Side-chain recognition between a minibinder and a DUF1364 protein

The target is a DUF1364 domain-containing protein from Rhodobacterales.

Target sequence: MTIFIQNPALLPKVRSRALLDAAKDMPCTLRIASFLPGGKCSPQPTVVPCHIKSVGKGMGSKSSDLHVAAGCQACHDILDWRDKHGAEYIADRYAAALAWQVVNAIYETQHRWVEAGLIEVPGAEILK

Starting minibinder: GDDDDDDDDDDFWINLMKKGPKGMLWAMALLFAHFNLSGISPKQRKEFLKLLEQFEKAAKKGNASPEALKFFKEMKKFLAKNS

Backbone model:
């Protein structure tokens, strides 16, 4: 299987402890536990930065810190297949919703970094 | 301790591919997220479409649900619009 072939000239990675630390203070942006019957996010203190798994590169490399979603323990366990039954339930029924929710979670995490001043967008205005 | 525990992604992907069509759907969902965030080169688009077709075929053999199969159609549509 060749799924993980990736062009090495892809976007350079960003590494920032400040971004990762700030993600721990966010509400869960993944919210995929809610796709399960009776499922809900774990409490906020369980939130950690959840990197998108990287493909086609050297062993042991994480994706960019820009490609992190703030995720609670329940959602993180599903995303990484530690909650196998939850992940299988979602894959079988909500694959498209999963894909979009992961994209939205990363965008939401990035928007929260902008609001916190950790990512500066010159000339930008925060519209509420 | 670092809380972001992603230090061996190759094992994650290998094990996910061994889960059959459900694992393949998960992999495609994560790749979709990656390409939406970072863009996709013409070479990557070609390789991704080829891989998508392989996964769709495997998902059909594995009796993936209609909703899961719809996801492959949406991915193809997305890649066509972003060429």
């Amino acid at each position: 299987m060749t799924i993980f072939i990736q062009n090495p000239a892809l976007l350079p990675k960003v590494r920032s402890r400040a971004l990762l630390d700030a993600a721990k203070d966010m509400p869960c942006t993944l919210r995929i536990a809610s796709f399960l019957p009776g499922g809900k996010c774990s409490p906020q203190p369980t939130v950690v930065p959840c990197h998108i798994k990287s493909v086609g590169k050297g062993m042991g490399s994480k994706s960019s810190d820009l490609h992190v979603a703030a995720g609670c323990q329940a959602c993180h366990d599903i995303l990484d297949w530690r909650d196998k039954h939850g992940a299988e339930y979602i894959a079988d029924r909500y694959a498209a919703a999963l894909a979009w929710q992961v994209v939205n979670a990363i965008y939401e995490t990035q928007h929260r970094w902008v609001e916190a001043g950790l990512i500066e967008v010159p000339g930008a205005e925060i519209l509420k | 301790g670092d809380d972001d525990d992603d230090d061996d992604d190759d094992d994650f992907w290998i094990n996910l591919m061994k889960k059959g069509p459900k694992g393949m759907l998960w992999a495609m969902a994560l790749l979709f997220a990656h390409f939406n965030l970072s863009g996709i080169s013409p070479k990557q688009r070609k390789e991704f479409l080829k891989l998508l077709e392989q996964f769709e075929k495997a998902a059909k053999k594995g009796n993936a649900s209609p909703e899961a199969l719809k996801f492959f159609k949406e991915m193809k549509k997305f890649l066509a619009k972003n060429s």

All structures and binding effects here are computed rather than measured, and may be mistaken.

1. L16F/K22I/A29S alters binder Leu16 in helix 2, which touches target Trp81, and two residues of helix 3: Lys22, against target Glu88 and Asp92, and Ala29, against target Leu98 and Ala99. The predicted interaction loses strength against the starting design, which remains the incumbent, or best design so far. The mutant cannot be placed reliably. Removing a positive charge beside two acids may contribute, but no edit is isolated.

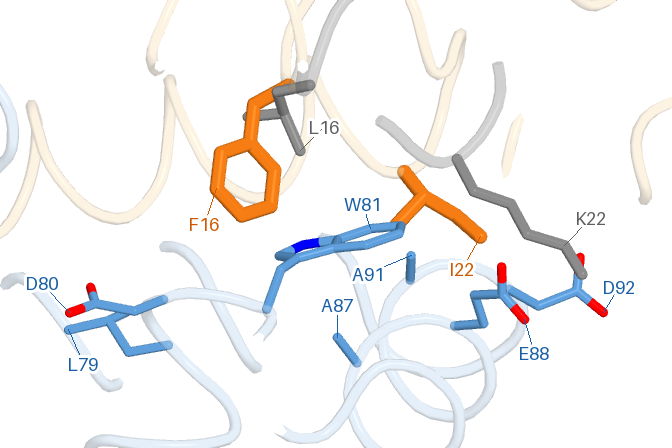
K22I and L16F, overlaid on the earlier pose near target Trp81, Glu88 and Asp92, with old side chains gray, new ones orange and target residues blue. Throughout, dashed lines are the polar contacts of just the one model drawn; only those that persist from model to model count as bonds in the text.

2. L37D replaces a helix 3 leucine resting on target His67, Ile106 and Tyr107. Compared with the incumbent, it is predicted to reduce affinity and is dropped. No dependable bound arrangement emerges, probably because a carboxylate is costly to strip of water against this largely nonpolar patch.

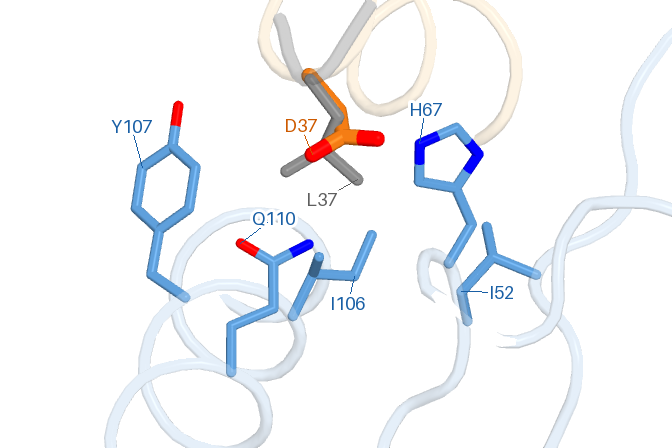
L37D beside target His67, Ile106 and Tyr107.

3. F12E/L37S changes the same leucine along with binder Phe12, which lies against target Lys53 and Asp80. The mutant is expected to bind about as tightly as the incumbent, which stays. Ser37 retains only target Ile106, while Glu12 forms a salt bridge to target Lys53 but sits near the like-charged Asp80. Neutral serine may be easier to accommodate than aspartate, or the bridge may offset lost packing.

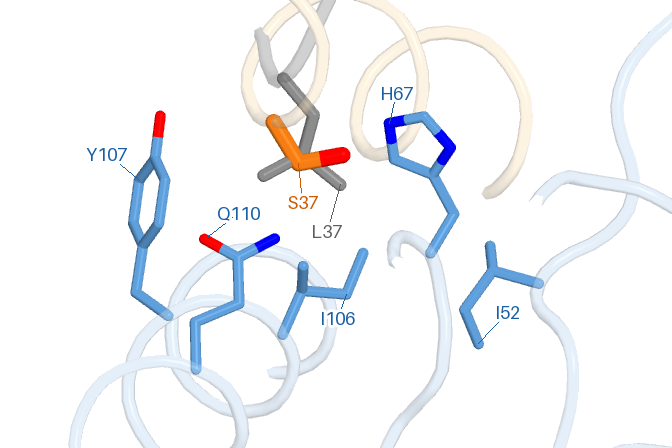
L37S beside target His67, Ile106 and Tyr107.

4. L16M/N36L edits binder Leu16, on target Trp81, and Asn36, which touches target Val103 and makes a backbone hydrogen bond with Tyr107. In this model, the pair appears to leave the binder better at binding, and both edits are kept. Met16 stays on target Trp81, while Leu36 loses the hydrogen bond and spans target Trp100 and Val103. Wider nonpolar coverage is a plausible cause, though either edit could contribute.

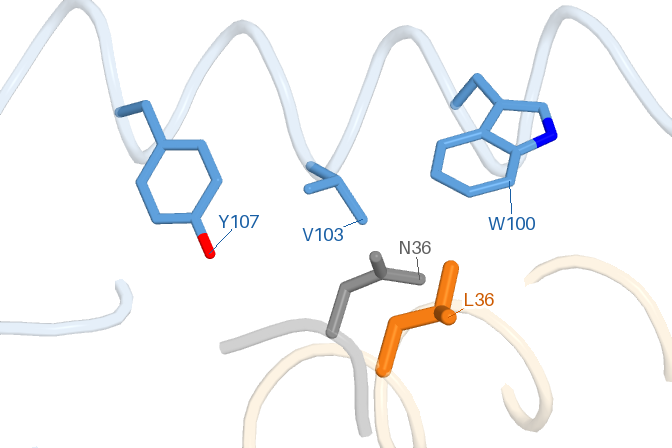
N36L with target Trp100, Val103 and Tyr107.

5. L30M changes a residue midway along helix 3 that contacts target Leu79 and Leu98. What it produces is tighter predicted binding, making this mutant the incumbent. Met30 keeps target Leu98 and exchanges Leu79 for Val102 as the binder shifts position. The flexible, unbranched chain may fit this hydrophobic surface more easily.

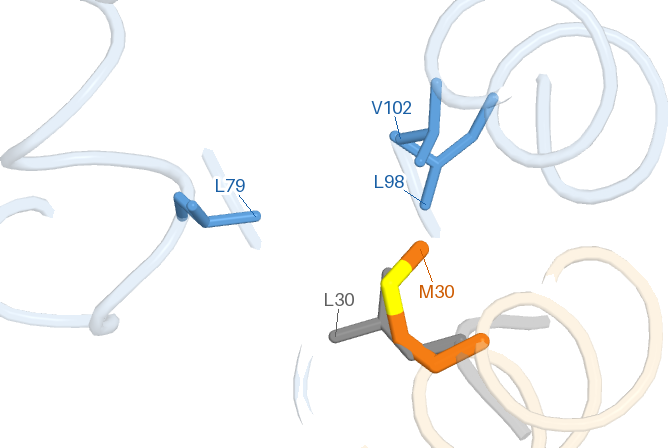
L30M among target Leu79, Leu98 and Val102.

6. D4E/W26K alters binder Asp4 in helix 1, on target Pro49, and Trp26 in helix 3, nestled among target Ile78, Leu79, Trp81, Ala87, Ile90, Ala91 and Leu98. Under this mutant, interaction is predicted to be strongly disfavoured, and the incumbent stands. The complex is too uncertain to show new contacts. The likelier cause is lysine, which brings charge into a hydrophobic pocket and cannot fill it as an indole ring does.

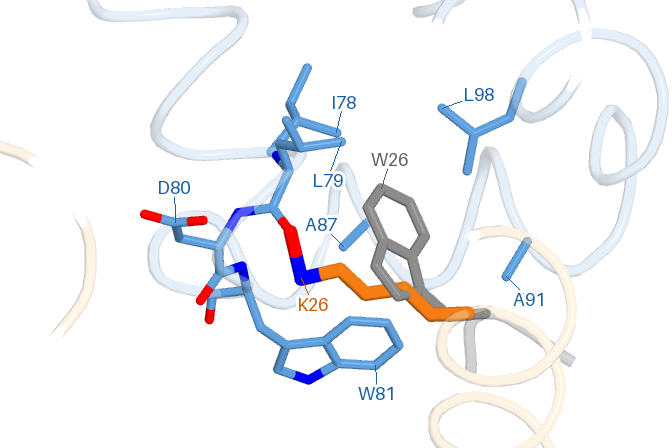
W26K among target Ile78, Leu79, Trp81 and Leu98.

7. A29G/E67L replaces binder Ala29, which grazes target Ala95, Leu98 and Ala99, and Glu67 in helix 5, which just reaches target Asp92 and Arg93. The modelled interaction loses much of its strength against the incumbent, so neither edit is kept. No trustworthy placement is found. Glycine may destabilize helix 3, and leucine removes a charge that could complement the target arginine.

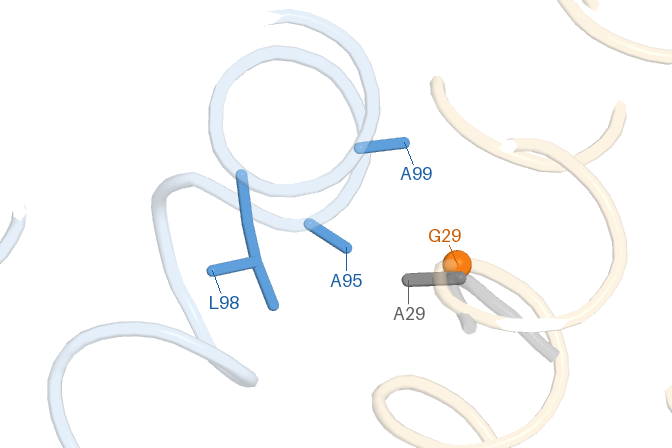
A29G facing target Ala95, Leu98 and Ala99.

8. D2S/K22R/E67I changes binder Asp2, loosely near target Lys24 and Pro49, binder Lys22, on target Glu88 and Asp92, and the lightly engaged Glu67. The combination is predicted to reduce affinity relative to the incumbent and is set aside. Arg22 gains a salt bridge to target Asp92, Ile67 leans on target Arg93, and Ser2 skims target Val48, while binder Leu25 leaves target Ala91. These contacts do not clearly explain the decline.

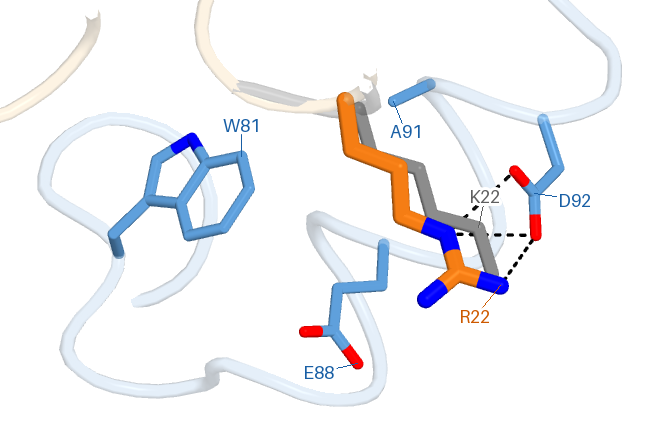
K22R near target Glu88, Ala91 and Asp92.

9. H34K replaces a helix 3 histidine lying on target Ser54 and Val55. The mutant is computed to bind about as tightly as the incumbent, so histidine stays. Lys34 keeps only target Ser54, suggesting that the valine contact adds little at this position.

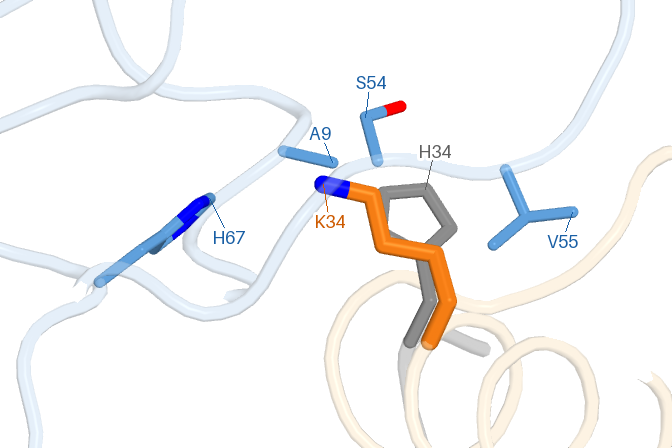
H34K beside target Ser54 and Val55.

10. A29I/S38E/I40V edits binder Ala29, in faint contact with target Ala95, Leu98 and Ala99, binder Ser38, which brushes target His67, and the loop residue Ile40, which has no lasting partner. In this model, the binder appears better at binding, and all three edits carry forward. Ile29 settles against target Ala91, Ala95, Leu98 and Ala99, Glu38 hydrogen-bonds to target His67, and Val40 stays unengaged. The two longer side chains probably close gaps, though their shares cannot be separated.

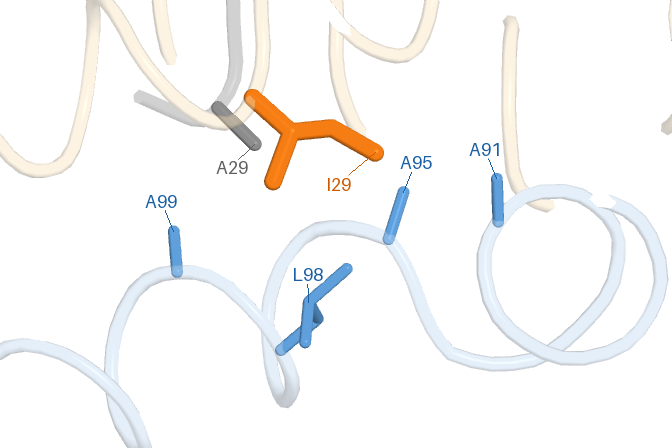
A29I facing target Ala91, Ala95, Leu98 and Ala99.

11. L31E/F71K changes binder Leu31, on target Val55, and Phe71 in helix 5, on target Ala95 and Ala96. The predicted result is far weaker binding, and the mutant is discarded. Its position on the target is unresolved. Both edits put charge against nonpolar groups, which likely cannot compensate for the lost hydration.

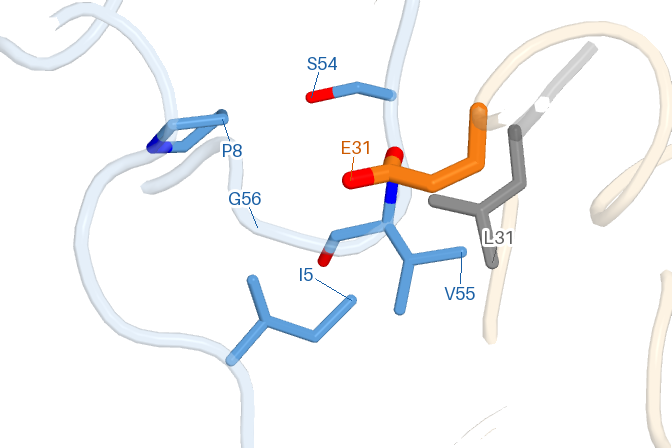
L31E near target Ile5, Pro8 and Val55.

12. D2G/F12I alters binder Asp2, now at the edge of target His76 and Arg82, and Phe12 in helix 2, on target Lys53. Interaction is expected to be disfavoured, and the incumbent holds. Gly2 has no stable contact and Ile12 still meets target Lys53, but binder Asp9 loses its hydrogen bonds to target Ser54. A branched chain in place of the ring may unsettle this part of helix 2.

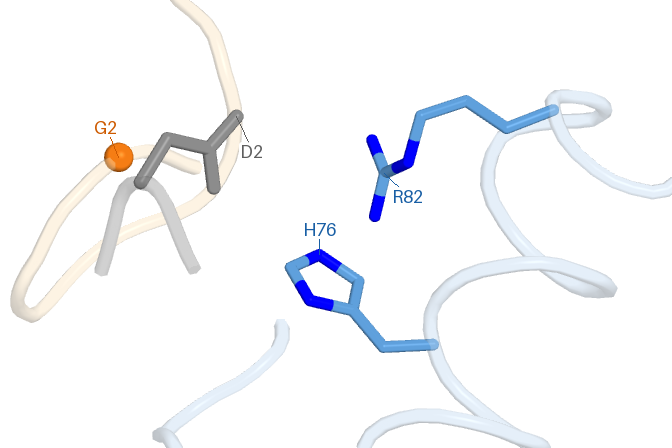
D2G near target His76 and Arg82.

13. D4E/D5N/L37Y replaces three binder residues. Asp4 touches target Pro49 and hydrogen-bonds to His76, Asp5 grazes target Lys62, and Leu37 covers target Ile52, Val103, Ile106 and Tyr107. The computed interaction loses strength against the incumbent, which is retained. Glu4 and Asn5 disengage, while Tyr37 gains target His67 and a hydrogen bond to Gln110 but gives up Ile52 and Val103. The new polar bond may not repay the losses at both sites.

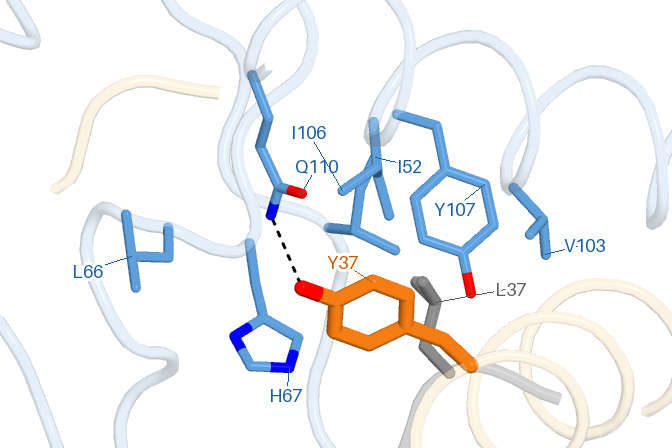
L37Y among target His67, Ile106, Tyr107 and Gln110.

14. M16Q/F32E changes binder Met16, on target Trp81, and Phe32 in helix 3, on target Ala99. Compared with the incumbent, it is predicted to reduce affinity and is not adopted. Both new residues keep the same partners, so the cost plausibly comes from setting polar groups against nonpolar surfaces.

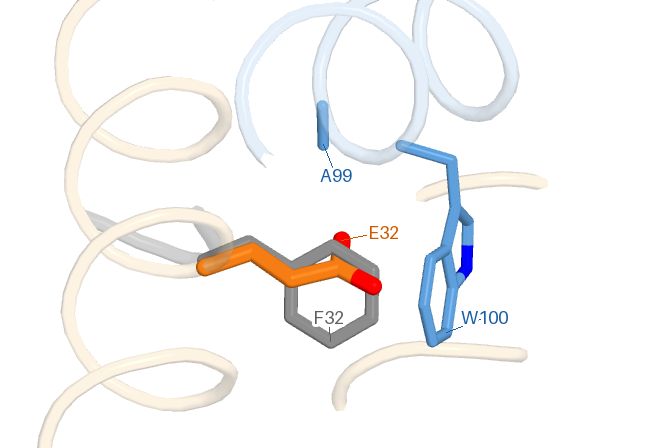
F32E beside target Ala99 and Trp100.

15. F12Y/L51K edits binder Phe12, against target Lys53, and Leu51 in helix 4, which has no persistent target contact. The mutant is predicted to bind more tightly and becomes the incumbent. Tyr12 stays on target Lys53 and Lys51 remains unengaged, so contacts do not explain the gain. More polar side chains may simply suit these positions.

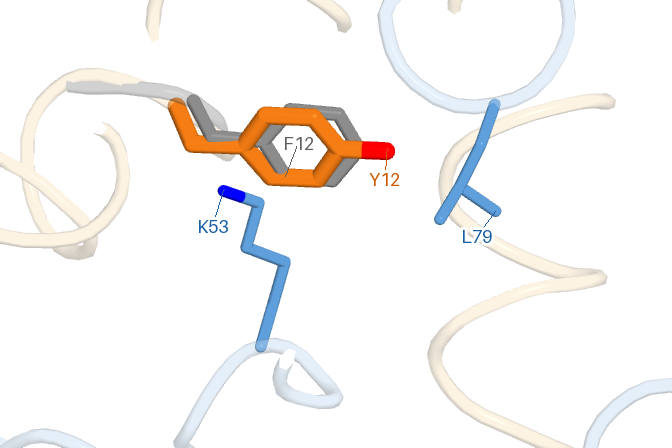
F12Y with target Lys53 and Leu79.

16. D6N/F32W/F71R alters binder Asp6, on target Lys62, binder Phe32, on target Ala99, and binder Phe71, on target Ala95 and Ala96. In this model, the edits appear to leave the binder much worse at binding, and none is kept. Asn6 disengages, Trp32 adds target Ala96, and Arg71 loses it. Binder Ser65 and Glu67 also release target Asp92 and Arg93, suggesting that added bulk or charge dislodges helix 5.

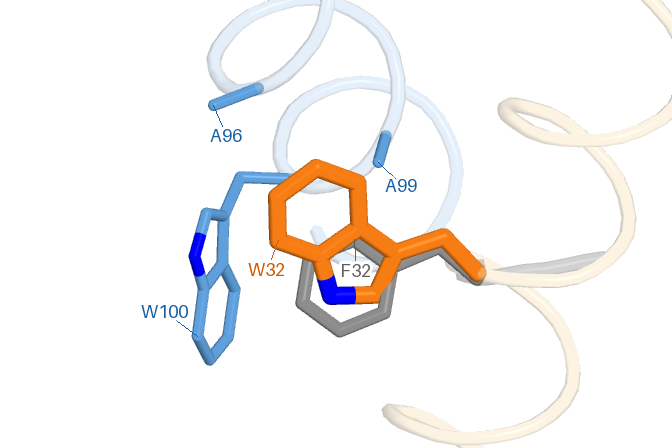
F32W near target Ala96, Ala99 and Trp100.

The best design is mutant 15, which carries F12Y/L16M/A29I/L30M/N36L/S38E/I40V/L51K. Its interface is modelled with confidence, and its predicted binding is far better than that of the starting design.

Final sequence: GDDDDDDDDDDYWINMMKKGPKGMLWAMIMLFAHFLLEGVSPKQRKEFLKKLEQFEKAAKKGNASPEALKFFKEMKKFLAKNS

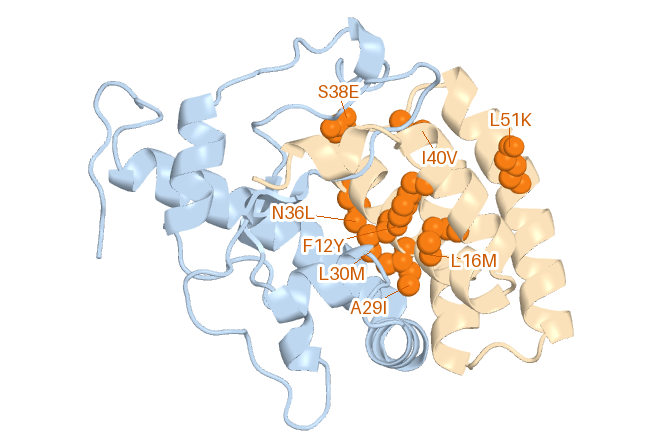
The final complex, with the target pale blue, the binder pale orange and side chains that differ from the start as orange spheres.

The predictions favour a binder whose helix 3 presents a broad hydrophobic face. Binder Trp26 fills the pocket around target Leu79 and Trp81, binder Ile29 and Met30 flank target Leu98, and binder Leu36 and Leu37 cover the target helix from Trp100 to Tyr107. Nonpolar side chains are also preferred at binder positions 16, 31, 32 and 71, although that evidence comes from combined edits. Around this face, the favoured design sets an aromatic ring at position 12 against target Lys53, and hydrogen-bonds Asp9 to target Ser54 and Glu38 to target His67.

The predictions argue against charge at binder positions 26, 31, 32, 37 and 71, and against glycine or serine at 29. An extra salt bridge or hydrogen bond does not ensure better predicted binding, particularly when hydrophobic packing is lost along with it.